# Mutating a minibinder against a Branchiostoma METTL21A-like protein

The target was the protein N-lysine methyltransferase METTL21A-like from Branchiostoma.

Target sequence: MNLGTTETSYSGDDSTSNGGYPPSPWTKEQIYDLMAKRSRVLRYSYAGREIHIKEANIGIQEEVGTKVWHAGEAFCEFIQRRGRQLEDKTVIEVGAGTGLVGIVASLMGADVTLTDLKGILPNMEENVQINTKGCKHRPKVRELAWGRDLHQYTKGHYDYVIGTDVVYEEHMFRSLVVTLKHLCDVKTRVLLCHHVRWPDKDLKFMELFSADFTIVNQLRLPKQDLTVYLFEAKLKESH

Starting binder sequence: GEAEIQYQKDELKFAIFEALVAIRRARNEKPVEFRDVSRELKGMTKEELEAKLAKLEKEAKEAKAEKAKREAEQQ

All structures and binding outcomes here were predicted by computer rather than measured.

## Variant 1

The binder's first helix received lysine in place of Tyr7 and glutamate in place of Ala15. Tyr7 had rested on target Pro199 and hydrogen-bonded to the backbone of target Arg197, while Ala15 grazed target Tyr229.

The pair was predicted to improve binding, making this the incumbent, the best design so far. Lys7 kept only the proline contact, and Glu15 brushed target Arg220 and Tyr229. An acid near that arginine may have helped, although neither mutation was tested alone.

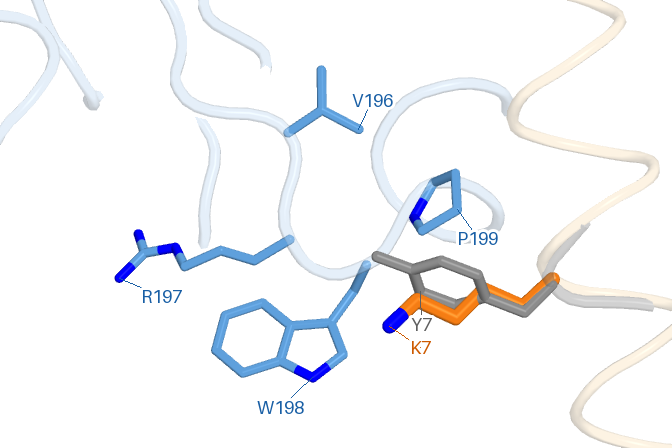
Lysine in place of Tyr7 beside target Val196, Arg197, Trp198 and Pro199, with the old side chain gray, the new one orange and target residues blue. Throughout, dashed lines are the polar contacts of just the one model drawn; only those that persist from model to model count as bonds in the text.

## Variant 2

Tyrosine in place of Phe17 came with glutamine in place of Arg35. On the first helix, Phe17 had packed against target Ile215; on the second, Arg35 had skimmed target Glu207, Ser210 and Ala211.

The modelled interface deteriorated sharply, and the incumbent stayed. No reliable pose emerged, so a poor fit for the new hydroxyl beside a nonpolar isoleucine was only a guess at the cause.

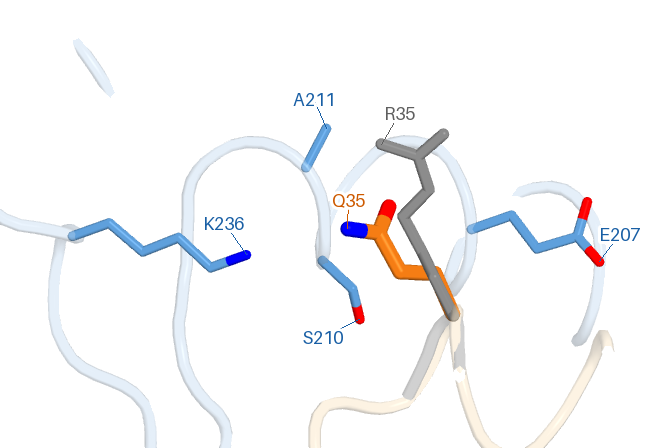
Glutamine in place of Arg35, with target Glu207, Ser210, Ala211 and Lys236.

## Variant 3

Next came methionine in place of Glu11, which lay against target Pro199, and glutamate in place of Lys64, a third-helix residue with no lasting target contact.

These mutations were expected to help, and both entered the incumbent. From the first helix, Met11 reached target Val196 and Thr227 as well as Pro199, while Glu64 stayed out of the interface. A flexible hydrophobic chain probably suited this largely nonpolar patch better than a carboxylate, though its effect was not isolated.

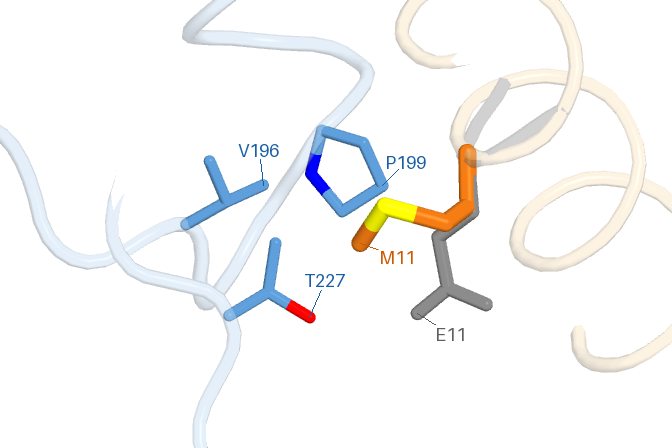
Methionine in place of Glu11, with target Val196, Pro199 and Thr227.

## Variant 4

This variant carried tyrosine in place of Met11 and leucine in place of Phe34. Met11 had covered target Val196, Pro199 and Thr227, and Phe34, on the second helix, had met target Leu203, Met206 and Glu207.

Predicted binding was severely impaired, so both were dropped. The binder could not be placed with confidence. Tyrosine may have been too rigid for its patch, or leucine too small to replace the ring.

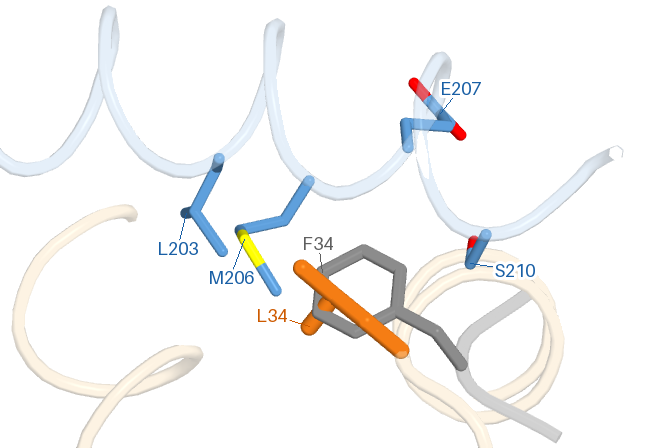
Leucine in place of Phe34, with target Leu203, Met206, Glu207 and Ser210.

## Variant 5

Leucine in place of Phe34 returned, now with valine in place of Glu33. The ring had sat on target Leu203, Met206 and Glu207, and Glu33, in the preceding loop, had formed a salt bridge with target Lys236.

The combination was expected to hurt badly and was discarded. Again there was no dependable pose. The shared leucine became the natural suspect, but valine also removed the bridging charge.

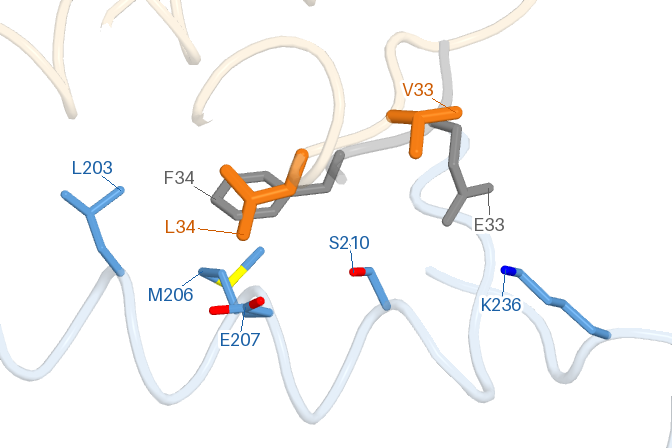
Leucine in place of Phe34 and valine in place of Glu33, with target Leu203, Met206, Glu207, Ser210 and Lys236.

## Variant 6

The first helix took aspartate in place of Lys7 and tyrosine in place of Lys13. These lysines had leaned on target Pro199 and Leu203, respectively.

A large deterioration of the modelled interface left the incumbent standing. Tyr13 still met the leucine, but Asp7 hardly reached the proline. Aspartate was perhaps too short, and the added negative charge may have been unwelcome near target Asp200 and Asp202.

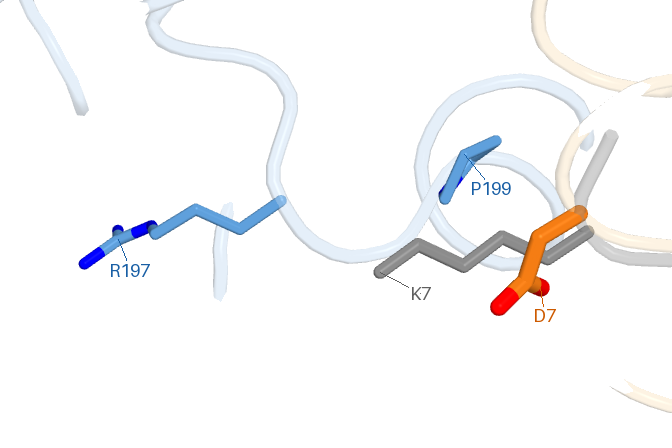
Aspartate in place of Lys7, with target Arg197 and Pro199.

## Variant 7

Glutamate in place of Met11 was paired with tryptophan in place of Glu15. In the incumbent, Met11 touched target Val196, Pro199 and Thr227, and Glu15 by now formed a salt bridge with target Arg220.

The pair was predicted to impair binding greatly and was not kept. Trp15 took over methionine's patch, while Glu11 lay against target Pro199 and the like-charged Asp200. Binder Lys7 and Asp10 both lost the proline. Repulsion and the missing salt bridge plausibly outweighed the new packing.

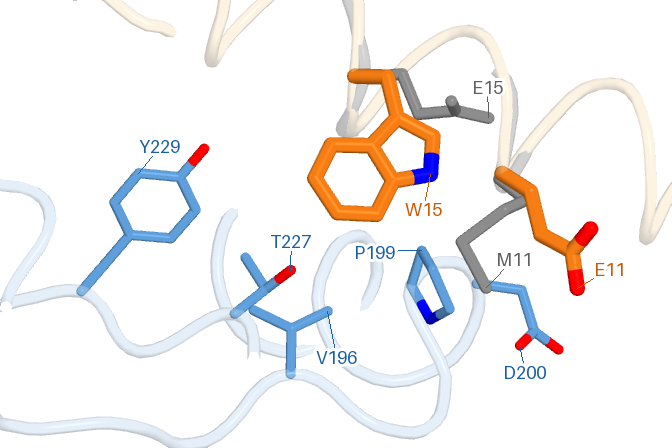
Glutamate in place of Met11 and tryptophan in place of Glu15, with the old binder overlaid on the new pose beside target Val196, Pro199, Asp200, Thr227 and Tyr229.

## Variant 8

Two first-helix acids changed, with threonine in place of Asp10 and aspartate in place of Glu18. Asp10 had contacted target Pro199, Asp200 and Leu203. Glu18 had packed against target Gln218 and Tyr229, hydrogen-bonding to the latter and pairing with target Arg220.

The modelled interface deteriorated heavily, and neither was retained. Thr10 hydrogen-bonded to target Asp200, but Asp18 kept only its packing, and binder Glu15 also lost its salt bridge. The weaker helix preference of both new residues may have compounded those losses.

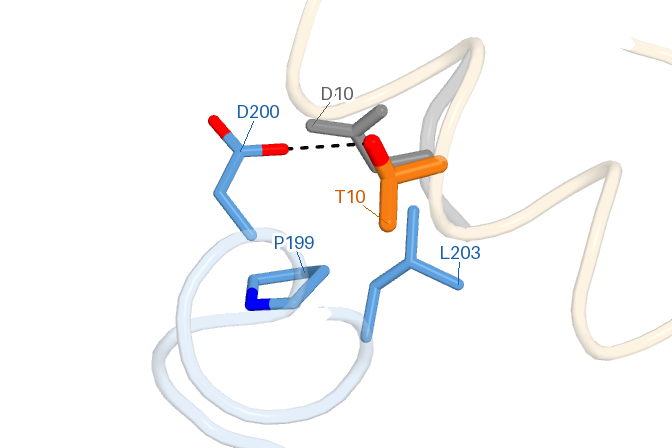
Threonine in place of Asp10, with target Pro199, Asp200 and Leu203.

## Variant 9

Here the binder had tryptophan in place of Asp10 and valine in place of Lys13. Both old residues had touched target Leu203, with Asp10 also meeting target Pro199 and Asp200.

Predicted binding was essentially unchanged, and the incumbent remained. The new side chains kept the same partners, suggesting that these positions tolerated quite different shapes and charges.

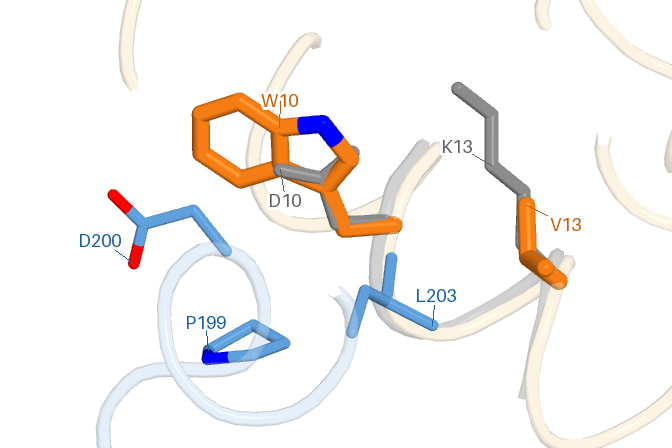
Tryptophan in place of Asp10 and valine in place of Lys13, with target Pro199, Asp200 and Leu203.

## Variant 10

Asparagine in place of Glu15 and glutamine in place of Glu18 neutralized both acids paired with target Arg220. Glu18 had also contacted target Gln218 and Tyr229.

This was expected to hurt, and the variant was set aside. Asn15 hydrogen-bonded to target Tyr229 and Gln18 kept its packing, but both salt bridges vanished, as did hydrogen bonds from binder Phe14 and Ser38. Amides seemed to be weaker partners for the arginine.

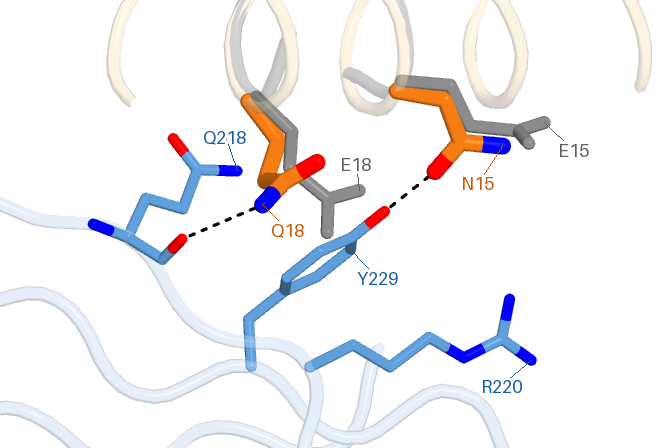
Glutamine in place of Glu18 and asparagine in place of Glu15, with target Gln218, Arg220 and Tyr229.

## Variant 11

Phenylalanine in place of Met11 accompanied glutamine in place of Val21, farther along the first helix. Methionine had lain across target Val196, Pro199 and Thr227, and valine against target Asn217.

The mutations were predicted to impair binding and went no further. Phe11 kept methionine's partners, while Gln21 traded valine's packing for a hydrogen bond to the backbone of target Ile215. Possibly that bond did not repay the removal of water from an amide, or the ring fitted less well.

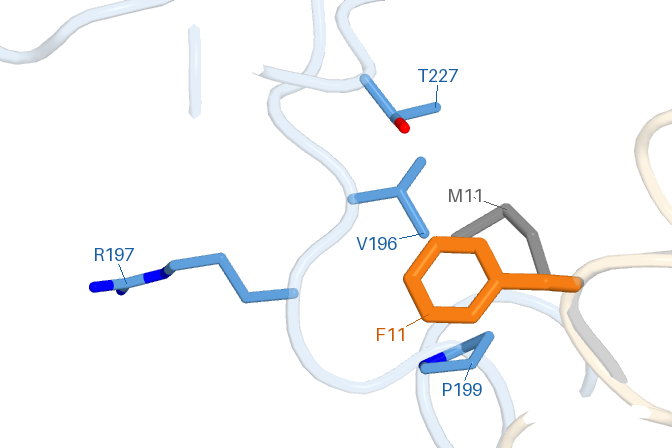
Phenylalanine in place of Met11, with target Val196, Arg197, Pro199 and Thr227.

## Variant 12

Tyrosine in place of Lys7 restored the starting residue beside target Pro199. With it came leucine in place of Phe14, a first-helix residue surrounded by target Pro199, Asp202, Leu203, Met206, Tyr229 and Phe231.

The modelled interface improved, giving a new incumbent. Tyr7 stayed on the proline. Leu14 gave up the target's two aromatics, gained target Val196 and retained a backbone hydrogen bond with target Gln218. Binder Phe17 now reached target Met206, and binder Arg35 hydrogen-bonded to the backbone of target Glu207. The smaller leucine may have let its neighbors settle, though tyrosine could share the credit.

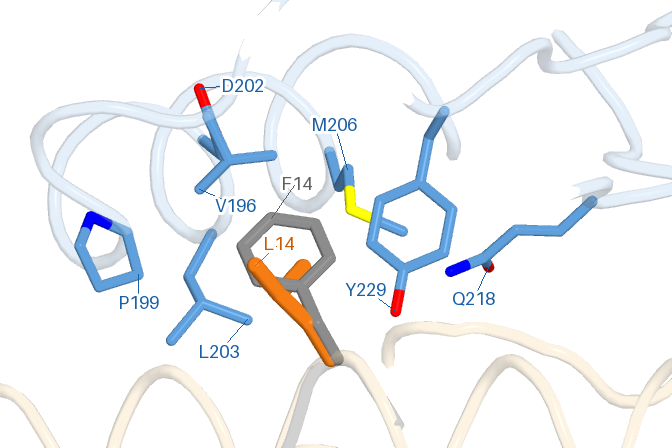
Leucine in place of Phe14, with target Val196, Pro199, Asp202, Leu203, Met206, Gln218 and Tyr229.

## Variant 13

Lysine in place of Glu18 reversed a charge facing target Arg220 and Tyr229. On the second helix, methionine in place of Ser38 removed a hydroxyl bonded to target Glu207.

Together they were expected neither to help nor to hurt, so the incumbent held. Lys18 lay along target Gln218, Arg220 and Tyr229, Met38 found target Leu203, and binder Glu15 gained a hydrogen bond to target Tyr229. These contacts may have offset the lost polar ones.

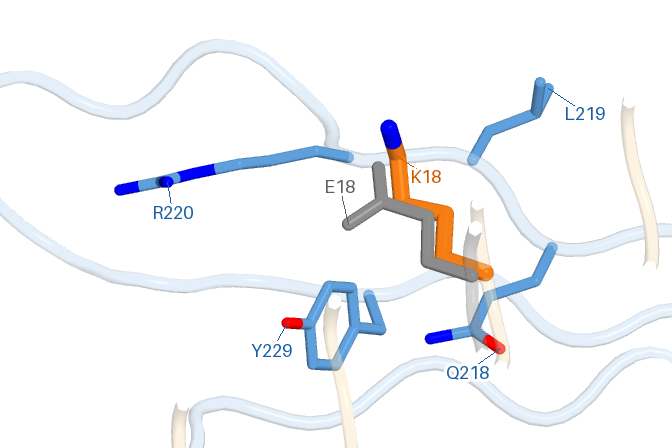
Lysine in place of Glu18, with target Gln218, Leu219, Arg220 and Tyr229.

## Variant 14

The binder received methionine in place of Glu15, a partner of target Arg220, and alanine in place of Phe34, which spanned target Leu203, Met206 and Glu207.

Binding was predicted to be impaired, and both were rejected. Met15 only grazed target Arg220 and Tyr229, Ala34 reached just target Met206, and binder Arg35 lost its polar links to target Glu207. Lost charge pairing and thinner packing could each have contributed.

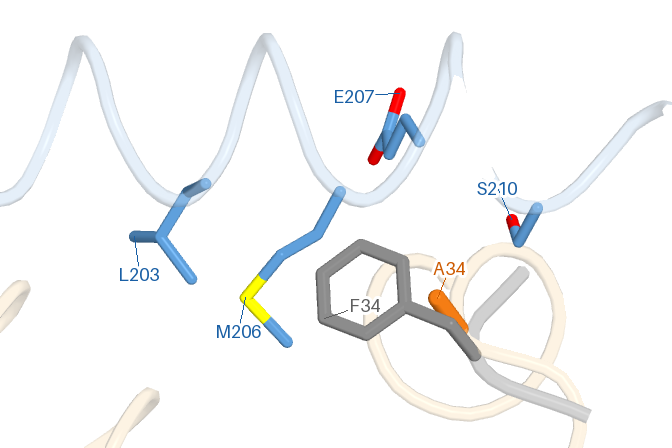
Alanine in place of Phe34, with target Leu203, Met206, Glu207 and Ser210.

## Variant 15

Glutamate in place of Met11 reappeared, alongside alanine in place of Glu18. Met11 had occupied the target's Val196, Pro199 and Thr227 patch, and Glu18 had engaged target Gln218, Arg220 and Tyr229.

The prediction hardly moved, and the incumbent was retained. Glu11 scarcely met the proline, Ala18 touched only target Gln218, and both salt bridges to the arginine disappeared. Binder Tyr7 regained its hydrogen bond to the backbone of target Arg197, but the contacts did not explain why the losses cost so little.

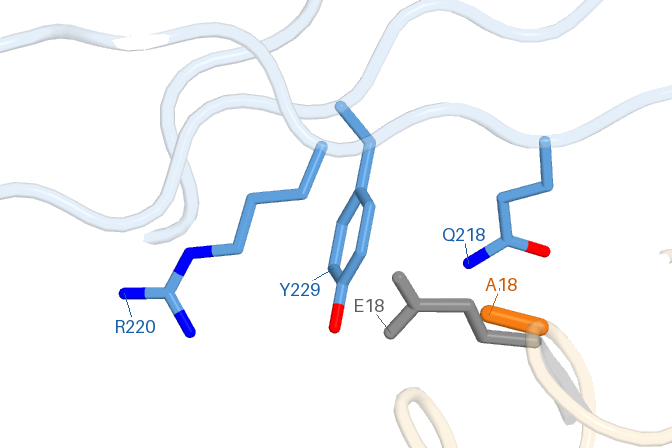
Alanine in place of Glu18, with target Gln218, Arg220 and Tyr229.

## Variant 16

Aspartate in place of Gln6 and arginine in place of Glu66 altered the first and third helices. Neither old residue had consistently touched the target.

No real change in binding was predicted, and neither mutation was adopted. The replacements also stayed off the target, which probably accounted for this, although binder Ser38 lost its hydrogen bond to target Glu207.

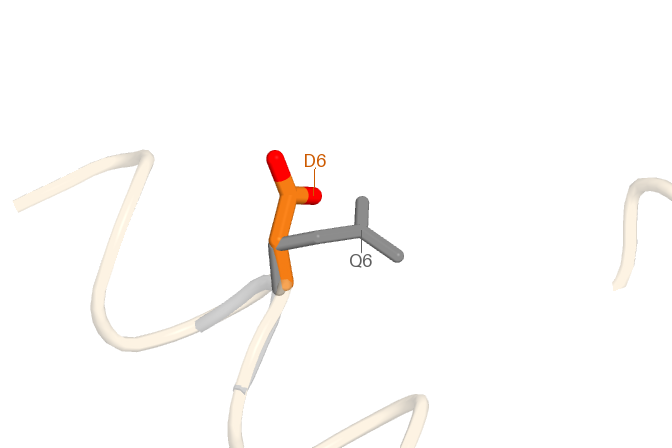
Aspartate in place of Gln6, with no target residue near enough to draw.

## Variant 17

Leucine in place of Glu15 was combined with asparagine in place of Val21. The glutamate had paired with target Arg220, and the valine had rested on target Asn217.

These changes were expected to hurt severely and were abandoned. No trustworthy pose was available to explain why. Leucine could not supply the charge, and asparagine may have weakened the helix or its packing.

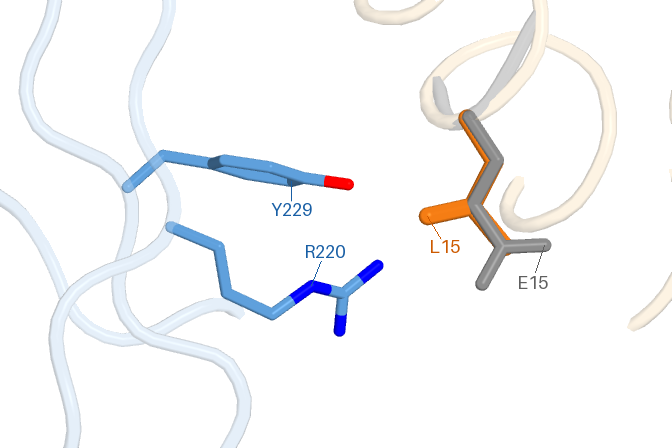
Leucine in place of Glu15, with the variant overlaid on the earlier pose beside target Arg220 and Tyr229.

## Variant 18

The second helix took tyrosine in place of both Phe34 and Arg35. Phe34 had covered target Leu203, Met206 and Glu207. Arg35 had touched target Ala211 and held target Glu207 through a salt bridge and a hydrogen bond to its backbone.

The modelled interface deteriorated greatly, leaving the incumbent in place. The binder adopted a different pose, with both tyrosines against target Asp202 and Phe231, and Tyr34 hydrogen-bonded to that aspartate. The shift suggested that the original arrangement could not accommodate the pair.

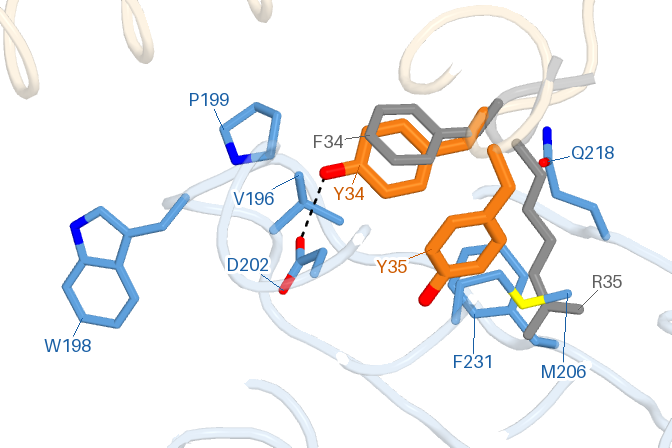
Tyrosine in place of both Phe34 and Arg35, with the old binder overlaid on the new pose beside target Val196, Trp198, Pro199, Asp202, Met206, Gln218 and Phe231.

## What the predictions favored

Variant 12 was the best design, with predicted binding far better than at the start. It carried Met11, Leu14, Glu15 and Glu64, while position 7 had returned to tyrosine.

Final binder sequence: GEAEIQYQKDMLKLEIFEALVAIRRARNEKPVEFRDVSRELKGMTKEELEAKLAKLEKEAKEAEAEKAKREAEQQ

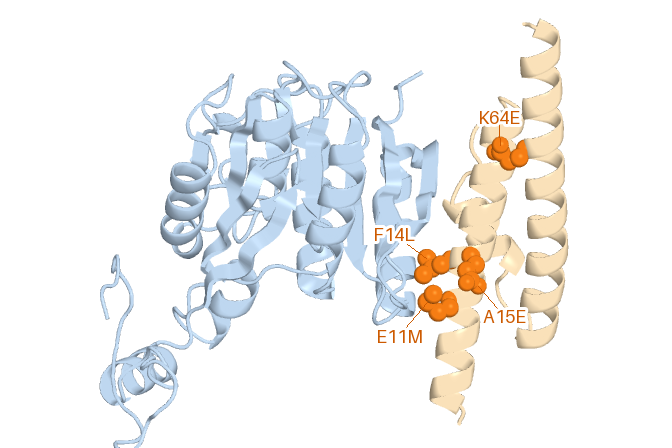
The final complex, with the target pale blue, the binder pale orange and side chains that differ from the start as orange spheres.

The predictions favored hydrophobic cover over target Val196, Pro199, Leu203, Met206 and Ile215. The binder supplied it through flexible Met11, aliphatic Leu14 and the rings of Tyr7, Phe17 and Phe34, with compact Val21 against target Asn217. Every variant that altered binder position 17, 21, 34 or 35 fared worse, as did those with a ring at 11 or aspartate at 7, although each included a second mutation.

Around that core, the favored design matched charges: binder Glu15 and Glu18 with target Arg220, binder Glu33 with target Lys236, and binder Arg35 with target Glu207. Replacing Glu15 always coincided with poorer predicted binding, whereas position 18 accepted lysine or alanine in some combinations, so the arginine bridges were not indispensable. Binder positions 10, 13 and 38 also showed some latitude. Overall, the predictions favored keeping the nonpolar core and Glu15, and avoiding aspartate or asparagine at binder positions 7, 15, 18 and 21.